The target is ParE, the toxin of the type II toxin-antitoxin system parDE, with the sequence: MYQIFTANPKTEKILRKNIEFKQEIKNKLDKLKENPYKANNAHTLHGELKGKWTCWLGANIRAIYTINEKEKLIIIEAVGTHKIY

The starting binder is a nanobody, with the sequence: QVQLVESGGGLVQAGGSLRLSCAASGSSFSRRAFGWYRQAPGKQRELVAAITSKDRTYYADSVKGRFTISRGNAKNTVYLQMNSLSVEDTAVYYCAASNPSGGGGGGLSFGMAYWGQGTQVTVSS

Computed backbone of the complex, before any changes:
């Protein structure tokens, strides 16, 4: 099982606030920890975001993250609507 | 409730080294993840290094091979050894701690719940 970190406090604040409104987001994060390559419609990004992943968290919210497979870590770099791309 | 107090910051010449310490008071030290973040003037605070409750480590690309995070269980202290410092490493460094594993507030299993006040690191050329 992977462990999730956020890359910055603003991203963490956004996640905490959205979970207060919708428990579904917490469940999606738990699924991401099980398999960050497949859960929540995960897929890779291209262009300026090459090497990064995105997934759906529900409530019109998605995450951009990187995966450290050696250490089993997920680093969430942004959370929000489609504008985070 | 956890309190975090950073120390070890200061002025250092480029190429030099510093060791930061983060003394954690409160319970469940061994069940927490810890992180070092930094914030340069005009920039967003960013994760530099992290250590999990199982001693797995993460490093930002900008510091890999130069910085080492560790913890001392007997002293409830987290360390950041910073070598080969450059001017770009100048920032306020913050220690952060998660909630204990399996007990994230509001069901959260990630993120940092407690923050220190920060310690200034200044690298001169």
């Amino acid at each position: 099982m992977y462990q999730i970190f956020t890359a910055n406090p603003k991203t963490e604040k956004i996640l905490r606030k959205n979970i207060e409104f919708k428990q579904e987001i917490k469940n999606k994060l738990d699924k991401l920890k099980e398999n960050p390559y497949k859960a929540n419609n995960a897929h890779t990004l291209h262009g300026e975001l090459k090497g990064k992943w995105t997934c759906w968290l529900g409530a019109n919210i998605r995450a951009i993250y990187t995966i450290n497979e050696k250490e089993k870590l997920i680093i969430i770099e942004a959370v929000g609507t489609h504008k985070i791309y | 409730q956890v309190q975090l107090v950073e120390s070890g910051g200061g002025l250092v010449q480029a190429g030099g080294s510093l060791r930061l310490s983060c003394a954690a008071s409160g319970s469940s030290f061994s069940r927490r993840a810890f992180g070092w973040y930094r914030q340069a003037p005009g920039k967003q605070r960013e994760l530099v290094a992290a250590i999990t409750s199982k001693d797995r480590t993460y490093y930002a690309d900008s510091v890999k091979g130069r910085f080492t995070i560790s913890r001392g269980n007997a002293k409830n202290t987290v360390y950041l050894q910073m070598n080969s410092l450059s001017v770009e490493d100048t920032a306020v460094y913050y220690c952060a701690a998660s909630n204990p594993s399996g007990g994230g507030g509001g069901g959260l299993s990630f993120g940092m719940a407690y923050w220190g006040q920060g310690t200034q690191v200044t690298v001169s050329s």

Residues are numbered sequentially along each chain, without an antibody scheme. None of these binders has been made or tested, so all structures and binding effects are predictions.

The site spans strand and helix surfaces of ParE. Target Phe5 lies against binder Ala33 in CDR1, Ala50 and Thr52 in CDR2, and Met112 in CDR3. Binder Phe110, also in CDR3, occupies a largely hydrophobic patch, while CDR2 reaches target Glu71, Leu73 and Ile75. The nanobody framework covers target Thr6 to Pro9.

The first variant makes the CDR2 change Arg56Lys, replacing an arginine that grazes target Met1, Glu71 and Lys72. When it comes to Arg56Lys, predicted binding gets worse. The variant cannot be placed reliably on ParE, and the arginine's faint contacts do not explain the loss.

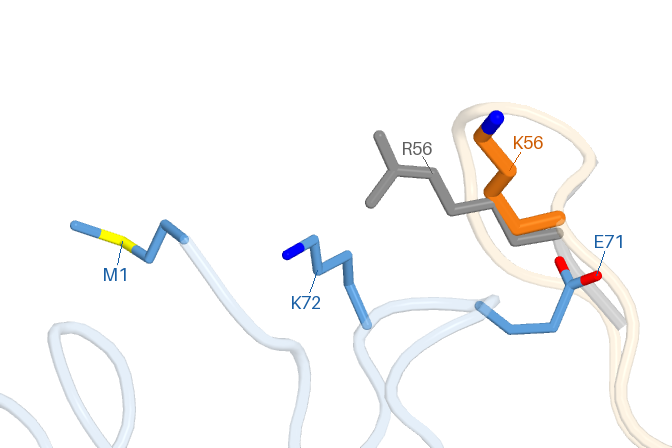
Arg56Lys beside target Met1, Glu71 and Lys72, with the old side chain gray, the new one orange and target residues blue. Here and below, any dashes link polar atoms that lie close in one sampled model; the text counts only contacts that most of the models share.

Gly106Asn and Leu108Gln alter CDR3, where the glycine has no lasting contact and the leucine rests on target Arg16. This variant's modelled grip is looser than before. Its placement is uncertain, though glutamine may suit the aliphatic stretch of Arg16 less well than leucine does.

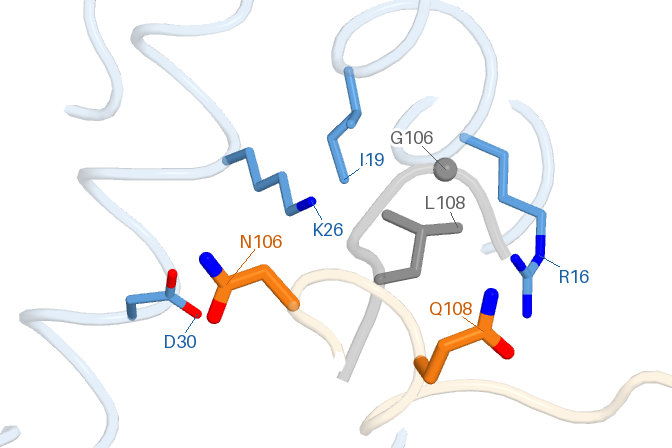
Leu108Gln and Gly106Asn, with target Arg16, Ile19, Lys26 and Asp30.

Leu108Phe replaces the same leucine, accompanied by Met112His. The methionine lies against target Phe5, and its backbone hydrogen-bonds to target Glu12. The verdict on the pair is reduced predicted binding. No dependable arrangement emerges; rigid rings may fit poorly where more flexible chains sat, but neither change is isolated.

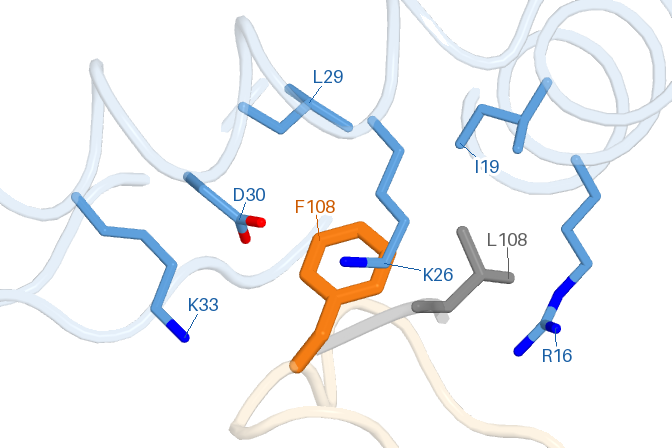
Leu108Phe overlaid on the earlier pose, near target Arg16, Ile19, Lys26 and Leu29.

Thr57Asn, at a CDR2 residue whose backbone bonds to target Glu71, comes with Met112Arg beside target Phe5. Here computed binding gets much worse. The new contacts are unresolved, but a charge against the phenyl ring is one plausible cost.

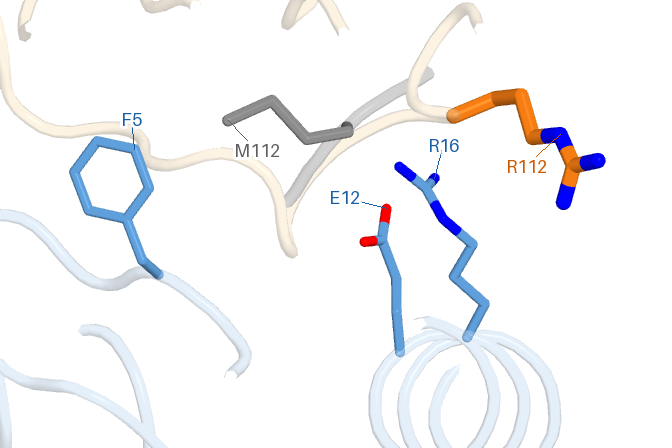
Met112Arg overlaid on the earlier pose, with target Phe5, Glu12 and Arg16.

Arg56His and Gly107Ser replace two lightly engaged residues, the arginine near target Glu71 and a CDR3 glycine that brushes target Lys26. The predicted grip is far looser. No trustworthy complex results, and such marginal contacts leave the size of the loss unexplained.

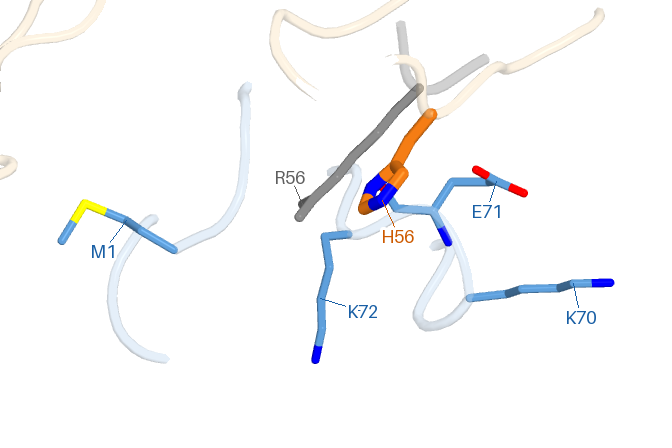
Arg56His, with target Met1, Lys70, Glu71 and Lys72.

Thr57His and Met112His revisit the residues that meet target Glu71 and Phe5, respectively. The computed verdict is reduced binding. The geometry is again uncertain, although histidine may be too polar to replace methionine against the ring.

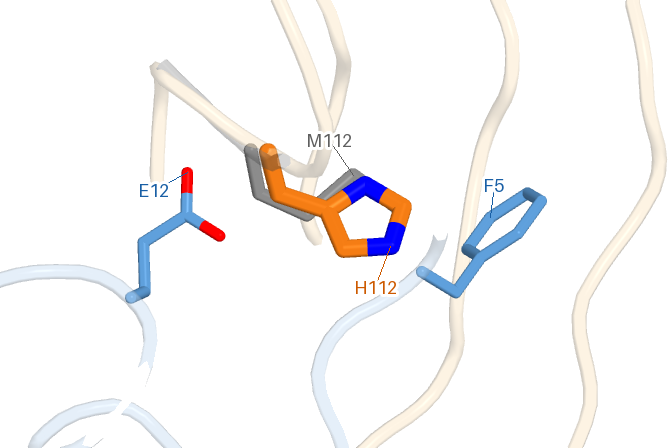
Met112His, with target Phe5 and Glu12.

Ala50Phe enlarges a residue touching target Phe5, while Phe110Met removes the ring lying among target Ile4, Thr6, Leu15, Ile19 and Leu29. With these changes, predicted binding gets much worse. The binder finds no convincing position, perhaps through crowding at Phe5, poorer filling of the hydrophobic patch, or both.

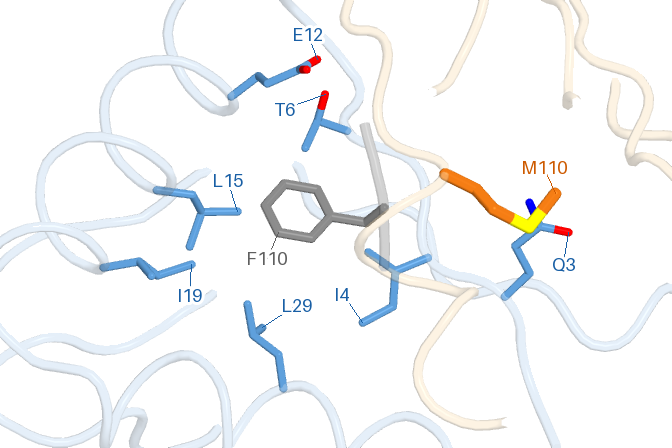
Phe110Met overlaid on the earlier pose, among target Ile4, Thr6, Leu15, Ile19 and Leu29.

Lys54Asp, still on the starting design, reverses the charge of a CDR2 residue with no persistent target contact. Its modelled grip is tighter than before, and it becomes the running best. Asp54 also stays clear of ParE, but binder Arg56 now hydrogen-bonds to target Gln3 and the backbones of target Glu71 and Lys72, while binder Tyr58 loses target Leu73. Replacing a nearby positive charge with a negative one may help orient the arginine.

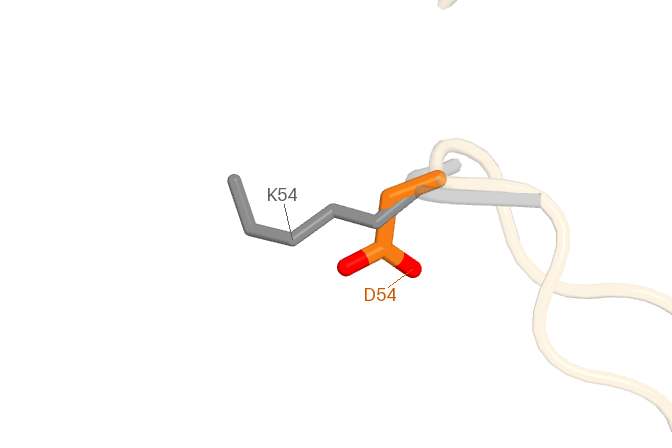
Lys54Asp, with no target residue close enough to draw.

Ala33His and Met112Tyr place rings at two positions that touch target Phe5. The verdict is reduced predicted binding. Both new residues meet Phe5, and the Tyr112 backbone bonds to target Glu12. His33 packs against and hydrogen-bonds to target Gln3, which loses its bond to binder Arg56, so the histidine may displace a more useful partner.

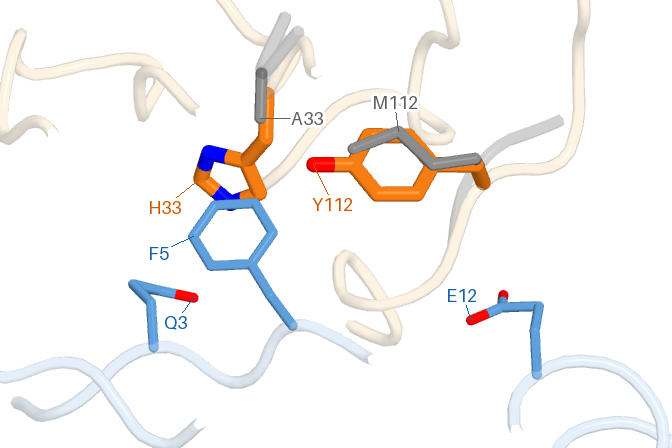
Met112Tyr and Ala33His, with target Gln3, Phe5 and Glu12.

Gly106Lys adds a charged side chain at a CDR3 position lacking any stable contact. When it comes to this change, computed binding gets better, and it joins Lys54Asp in the running best. The lysine has no regular partner either, so contacts do not explain the gain.

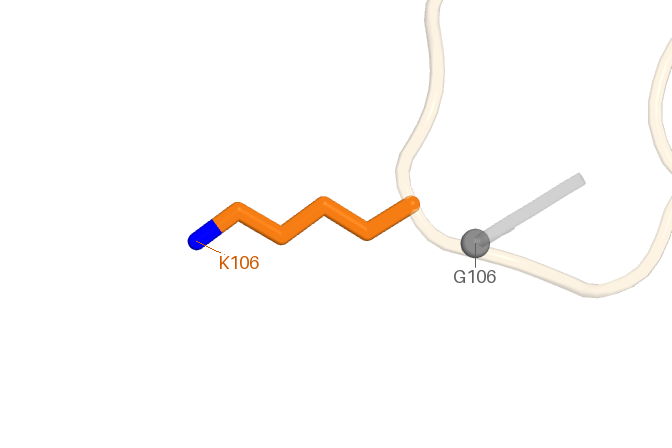
Gly106Lys, with no target residue within drawing distance.

Arg56Lys and Thr57Lys come next. The arginine now bonds to target Gln3, Glu71 and Lys72, and the threonine's backbone to Glu71. The variant's predicted grip is far looser. Lys56 still rests on Glu71 and Lys57 skims target Glu71 and Leu73, but those hydrogen bonds are gone, as is the contact of binder Tyr37 with target Pro9. Lysine's single amino group probably cannot span the acceptors that arginine's broad guanidinium reaches.

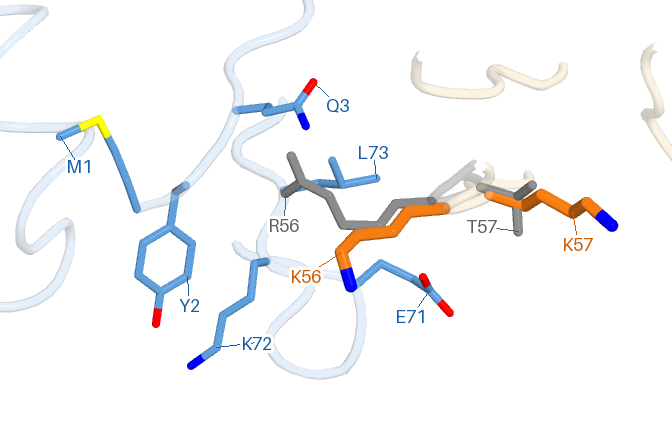
Arg56Lys and Thr57Lys, near target Gln3, Glu71, Lys72 and Leu73.

Met112Ile alone puts a branched side chain where methionine touches target Phe5 and bonds through its backbone to target Glu12. The modelled verdict is greatly reduced binding. The Ile112 backbone bonds to target Glu12 and Arg16, but the Phe5 contact disappears. Binder Tyr37, Arg56 and Leu108 also lose their respective interactions with target Pro9, Gln3 and Arg16. In this setting, the shorter isoleucine appears to leave Phe5 incompletely covered.

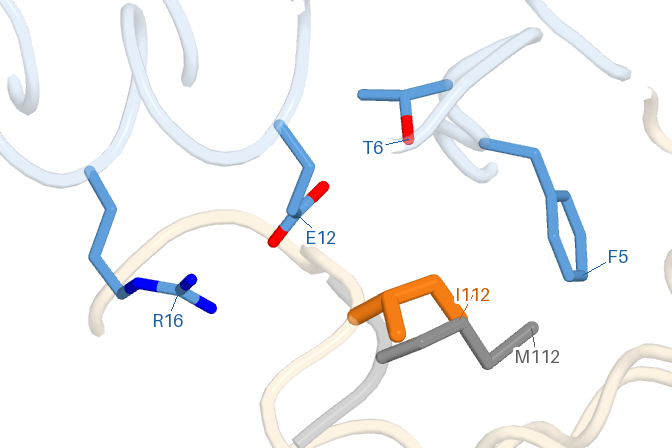
Met112Ile, with target Phe5, Thr6, Glu12 and Arg16.

Tyr58Phe removes the hydroxyl from a CDR2 ring resting on target Ile75. Predicted binding gets worse. Phe58 keeps that contact, while binder Tyr37 loses target Pro9; the local contacts do not reveal why the hydroxyl matters.

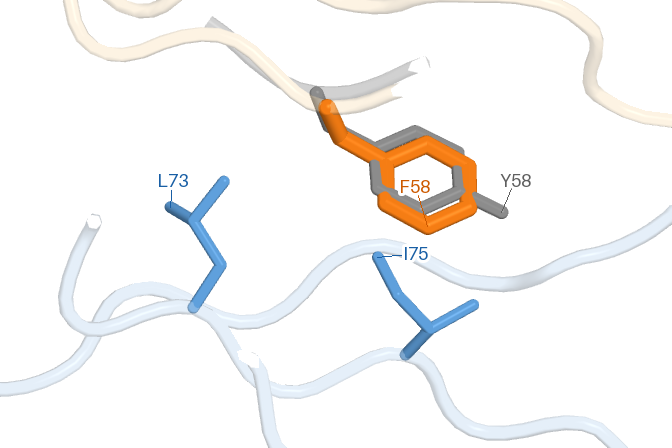
Tyr58Phe, with target Leu73 and Ile75.

Gly111Asn, at a CDR3 glycine grazing target Glu12 and Arg16, is paired with Met112Val beside target Phe5. The computed grip is far looser than that of the running best. No reliable structure is available, but valine, like isoleucine, may fall short of Phe5.

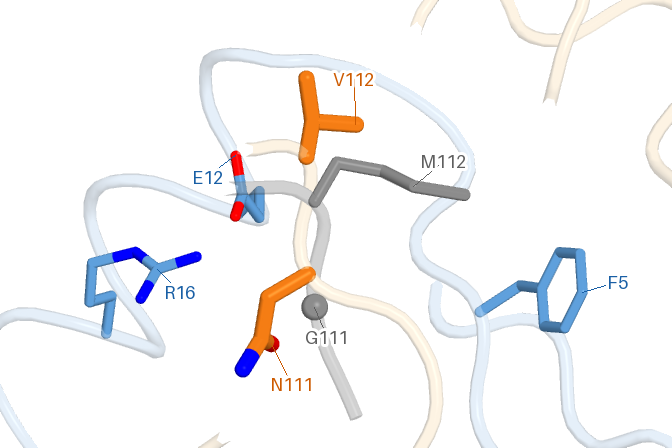
Met112Val and Gly111Asn, with target Phe5, Glu12 and Arg16.

Met112Asp substitutes a short acid for the methionine between target Phe5 and Glu12. The verdict is sharply reduced predicted binding. Although the complex is poorly defined, a carboxylate would plausibly both forfeit hydrophobic packing and repel Glu12.

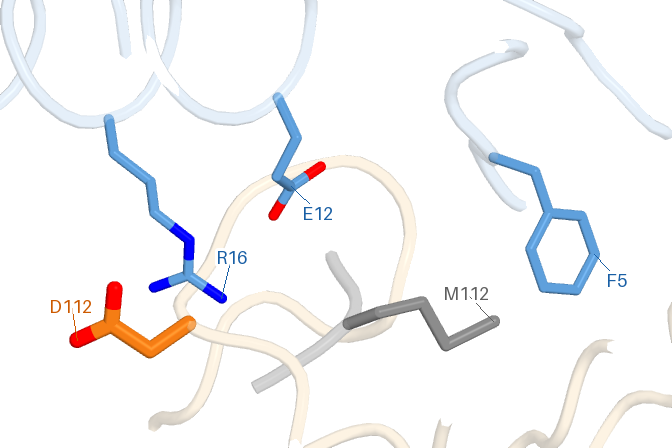
Met112Asp overlaid on the earlier pose, with target Phe5, Glu12 and Arg16.

Arg56Ser shortens the residue bonded to target Gln3, Glu71 and Lys72, and Phe110Arg replaces the ring by target Ile4 and Leu15. For this pair, modelled binding gets much worse. No credible placement remains. Serine is probably too short for the hydrogen-bond network and arginine too polar for the patch, though their shares cannot be separated.

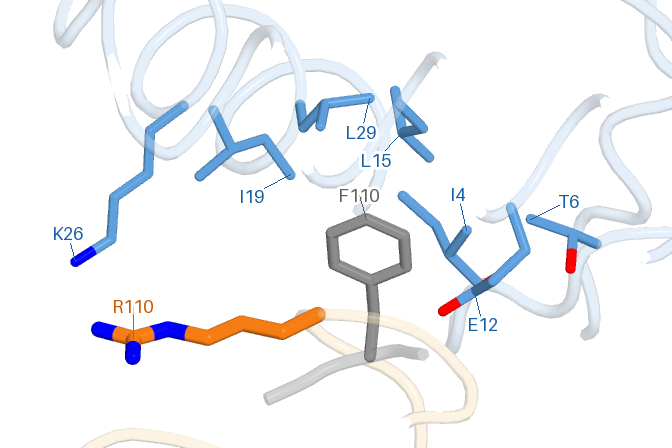
Phe110Arg, among target Ile4, Leu15, Ile19 and Leu29.

Ser98Tyr, at a CDR3 serine with no consistent contact, is combined with Met112Ile, again replacing the methionine at target Phe5 and Glu12. This variant's predicted grip is far tighter, and both changes enter the running best. Tyr98 now lies against Phe5, Ile112 packs against Glu12, and binder Leu108 gains target Lys26. Because Met112Ile alone does badly on the same background, the reversal traces to Ser98Tyr. The tyrosine probably takes over the covering of Phe5, although whether isoleucine then outperforms methionine is untested.

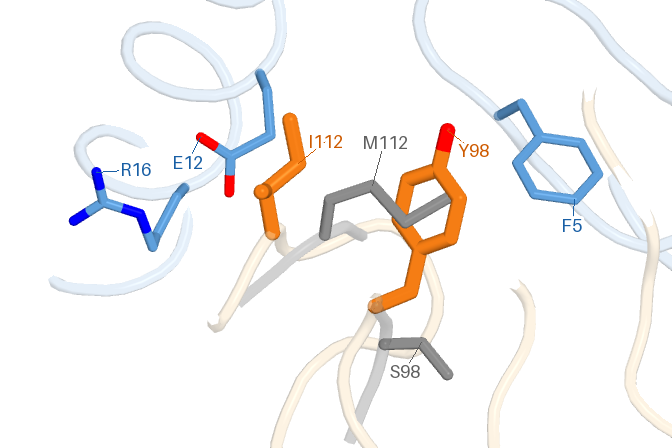
Met112Ile and Ser98Tyr, with target Phe5, Glu12 and Arg16.

Phe110Ile exchanges the ring, now touching target Ile4, Glu12, Leu15 and Leu29, for a smaller hydrophobic group. The computed verdict is greatly reduced binding. Ile110 meets target Ile4, Ile19 and Leu29 but not Glu12 or Leu15, and binder Arg56 loses its bond to target Gln3. New hydrogen bonds, from binder Tyr37 and Tyr98 to the target Thr6 backbone and from binder Ser109 to target Lys33, do not compensate. The patch seems to need the ring's size and shape as well as its hydrophobicity.

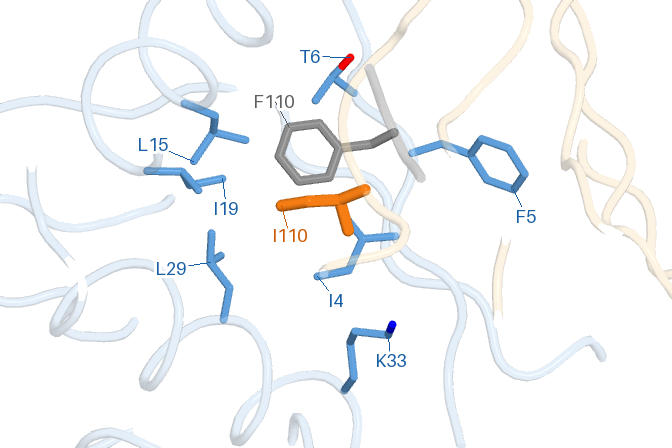
Phe110Ile, among target Ile4, Thr6, Leu15, Ile19 and Leu29.

Gly104Met and Gly111Glu replace two CDR3 glycines, the first without a settled contact and the second just reaching target Glu12. When it comes to these changes, predicted binding gets better, and both are kept. Met104 remains unengaged, whereas Glu111 lies against target Arg16, which binder Phe110 now also touches. Charge complementarity with Arg16 is a plausible reason, but neither change is tested alone.

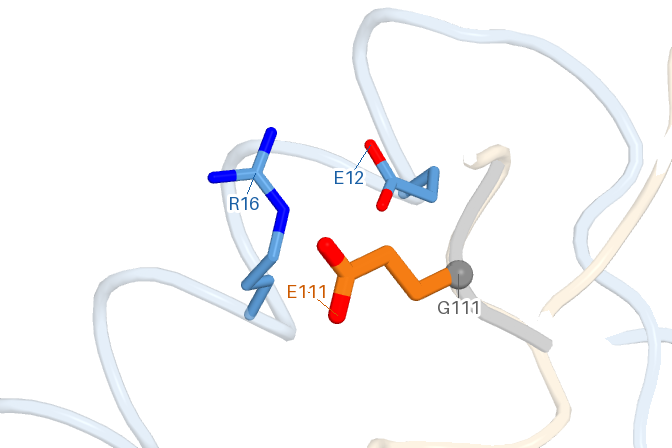
Gly111Glu, with target Glu12 and Arg16.

This last variant is the best overall and is predicted to bind far better than the starting design, with a confidently modelled interface. It carries Lys54Asp, Ser98Tyr, Gly104Met, Gly106Lys, Gly111Glu and Met112Ile, giving the sequence: QVQLVESGGGLVQAGGSLRLSCAASGSSFSRRAFGWYRQAPGKQRELVAAITSDDRTYYADSVKGRFTISRGNAKNTVYLQMNSLSVEDTAVYYCAAYNPSGGMGKGLSFEIAYWGQGTQVTVSS

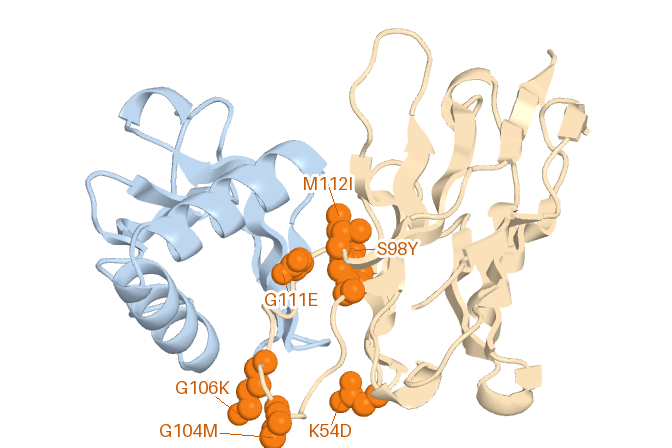
The final complex, with ParE pale blue, the binder pale orange and side chains that differ from the start as orange spheres.

Taken together, the predictions favor a binder that covers target Phe5 and fills the neighboring hydrophobic patch. Around Phe5, they favor small residues at binder positions 33 and 50, with Tyr98 against the ring and Ile112 beside target Glu12. Without that tyrosine, every variant that replaces Met112 fares worse. In the patch formed by target Ile4, Leu15 and Ile19, they favor phenylalanine at binder position 110, flanked by a hydrophobic Leu108 and, more tentatively, an acidic Glu111 facing target Arg16.

In CDR2, the predictions favor Arg56 for its hydrogen bonds to target Gln3, Glu71 and Lys72, with Asp54 nearby and Thr57 and Tyr58 retained. Binder Lys106 is favored without an evident contact, and the framework residues along target Thr6 to Pro9 are never varied. The changes to avoid are those that uncover Phe5 without supplying another partner, remove the ring at binder position 110, put a charge at position 112, or trade Arg56 for another residue, even one of the same charge.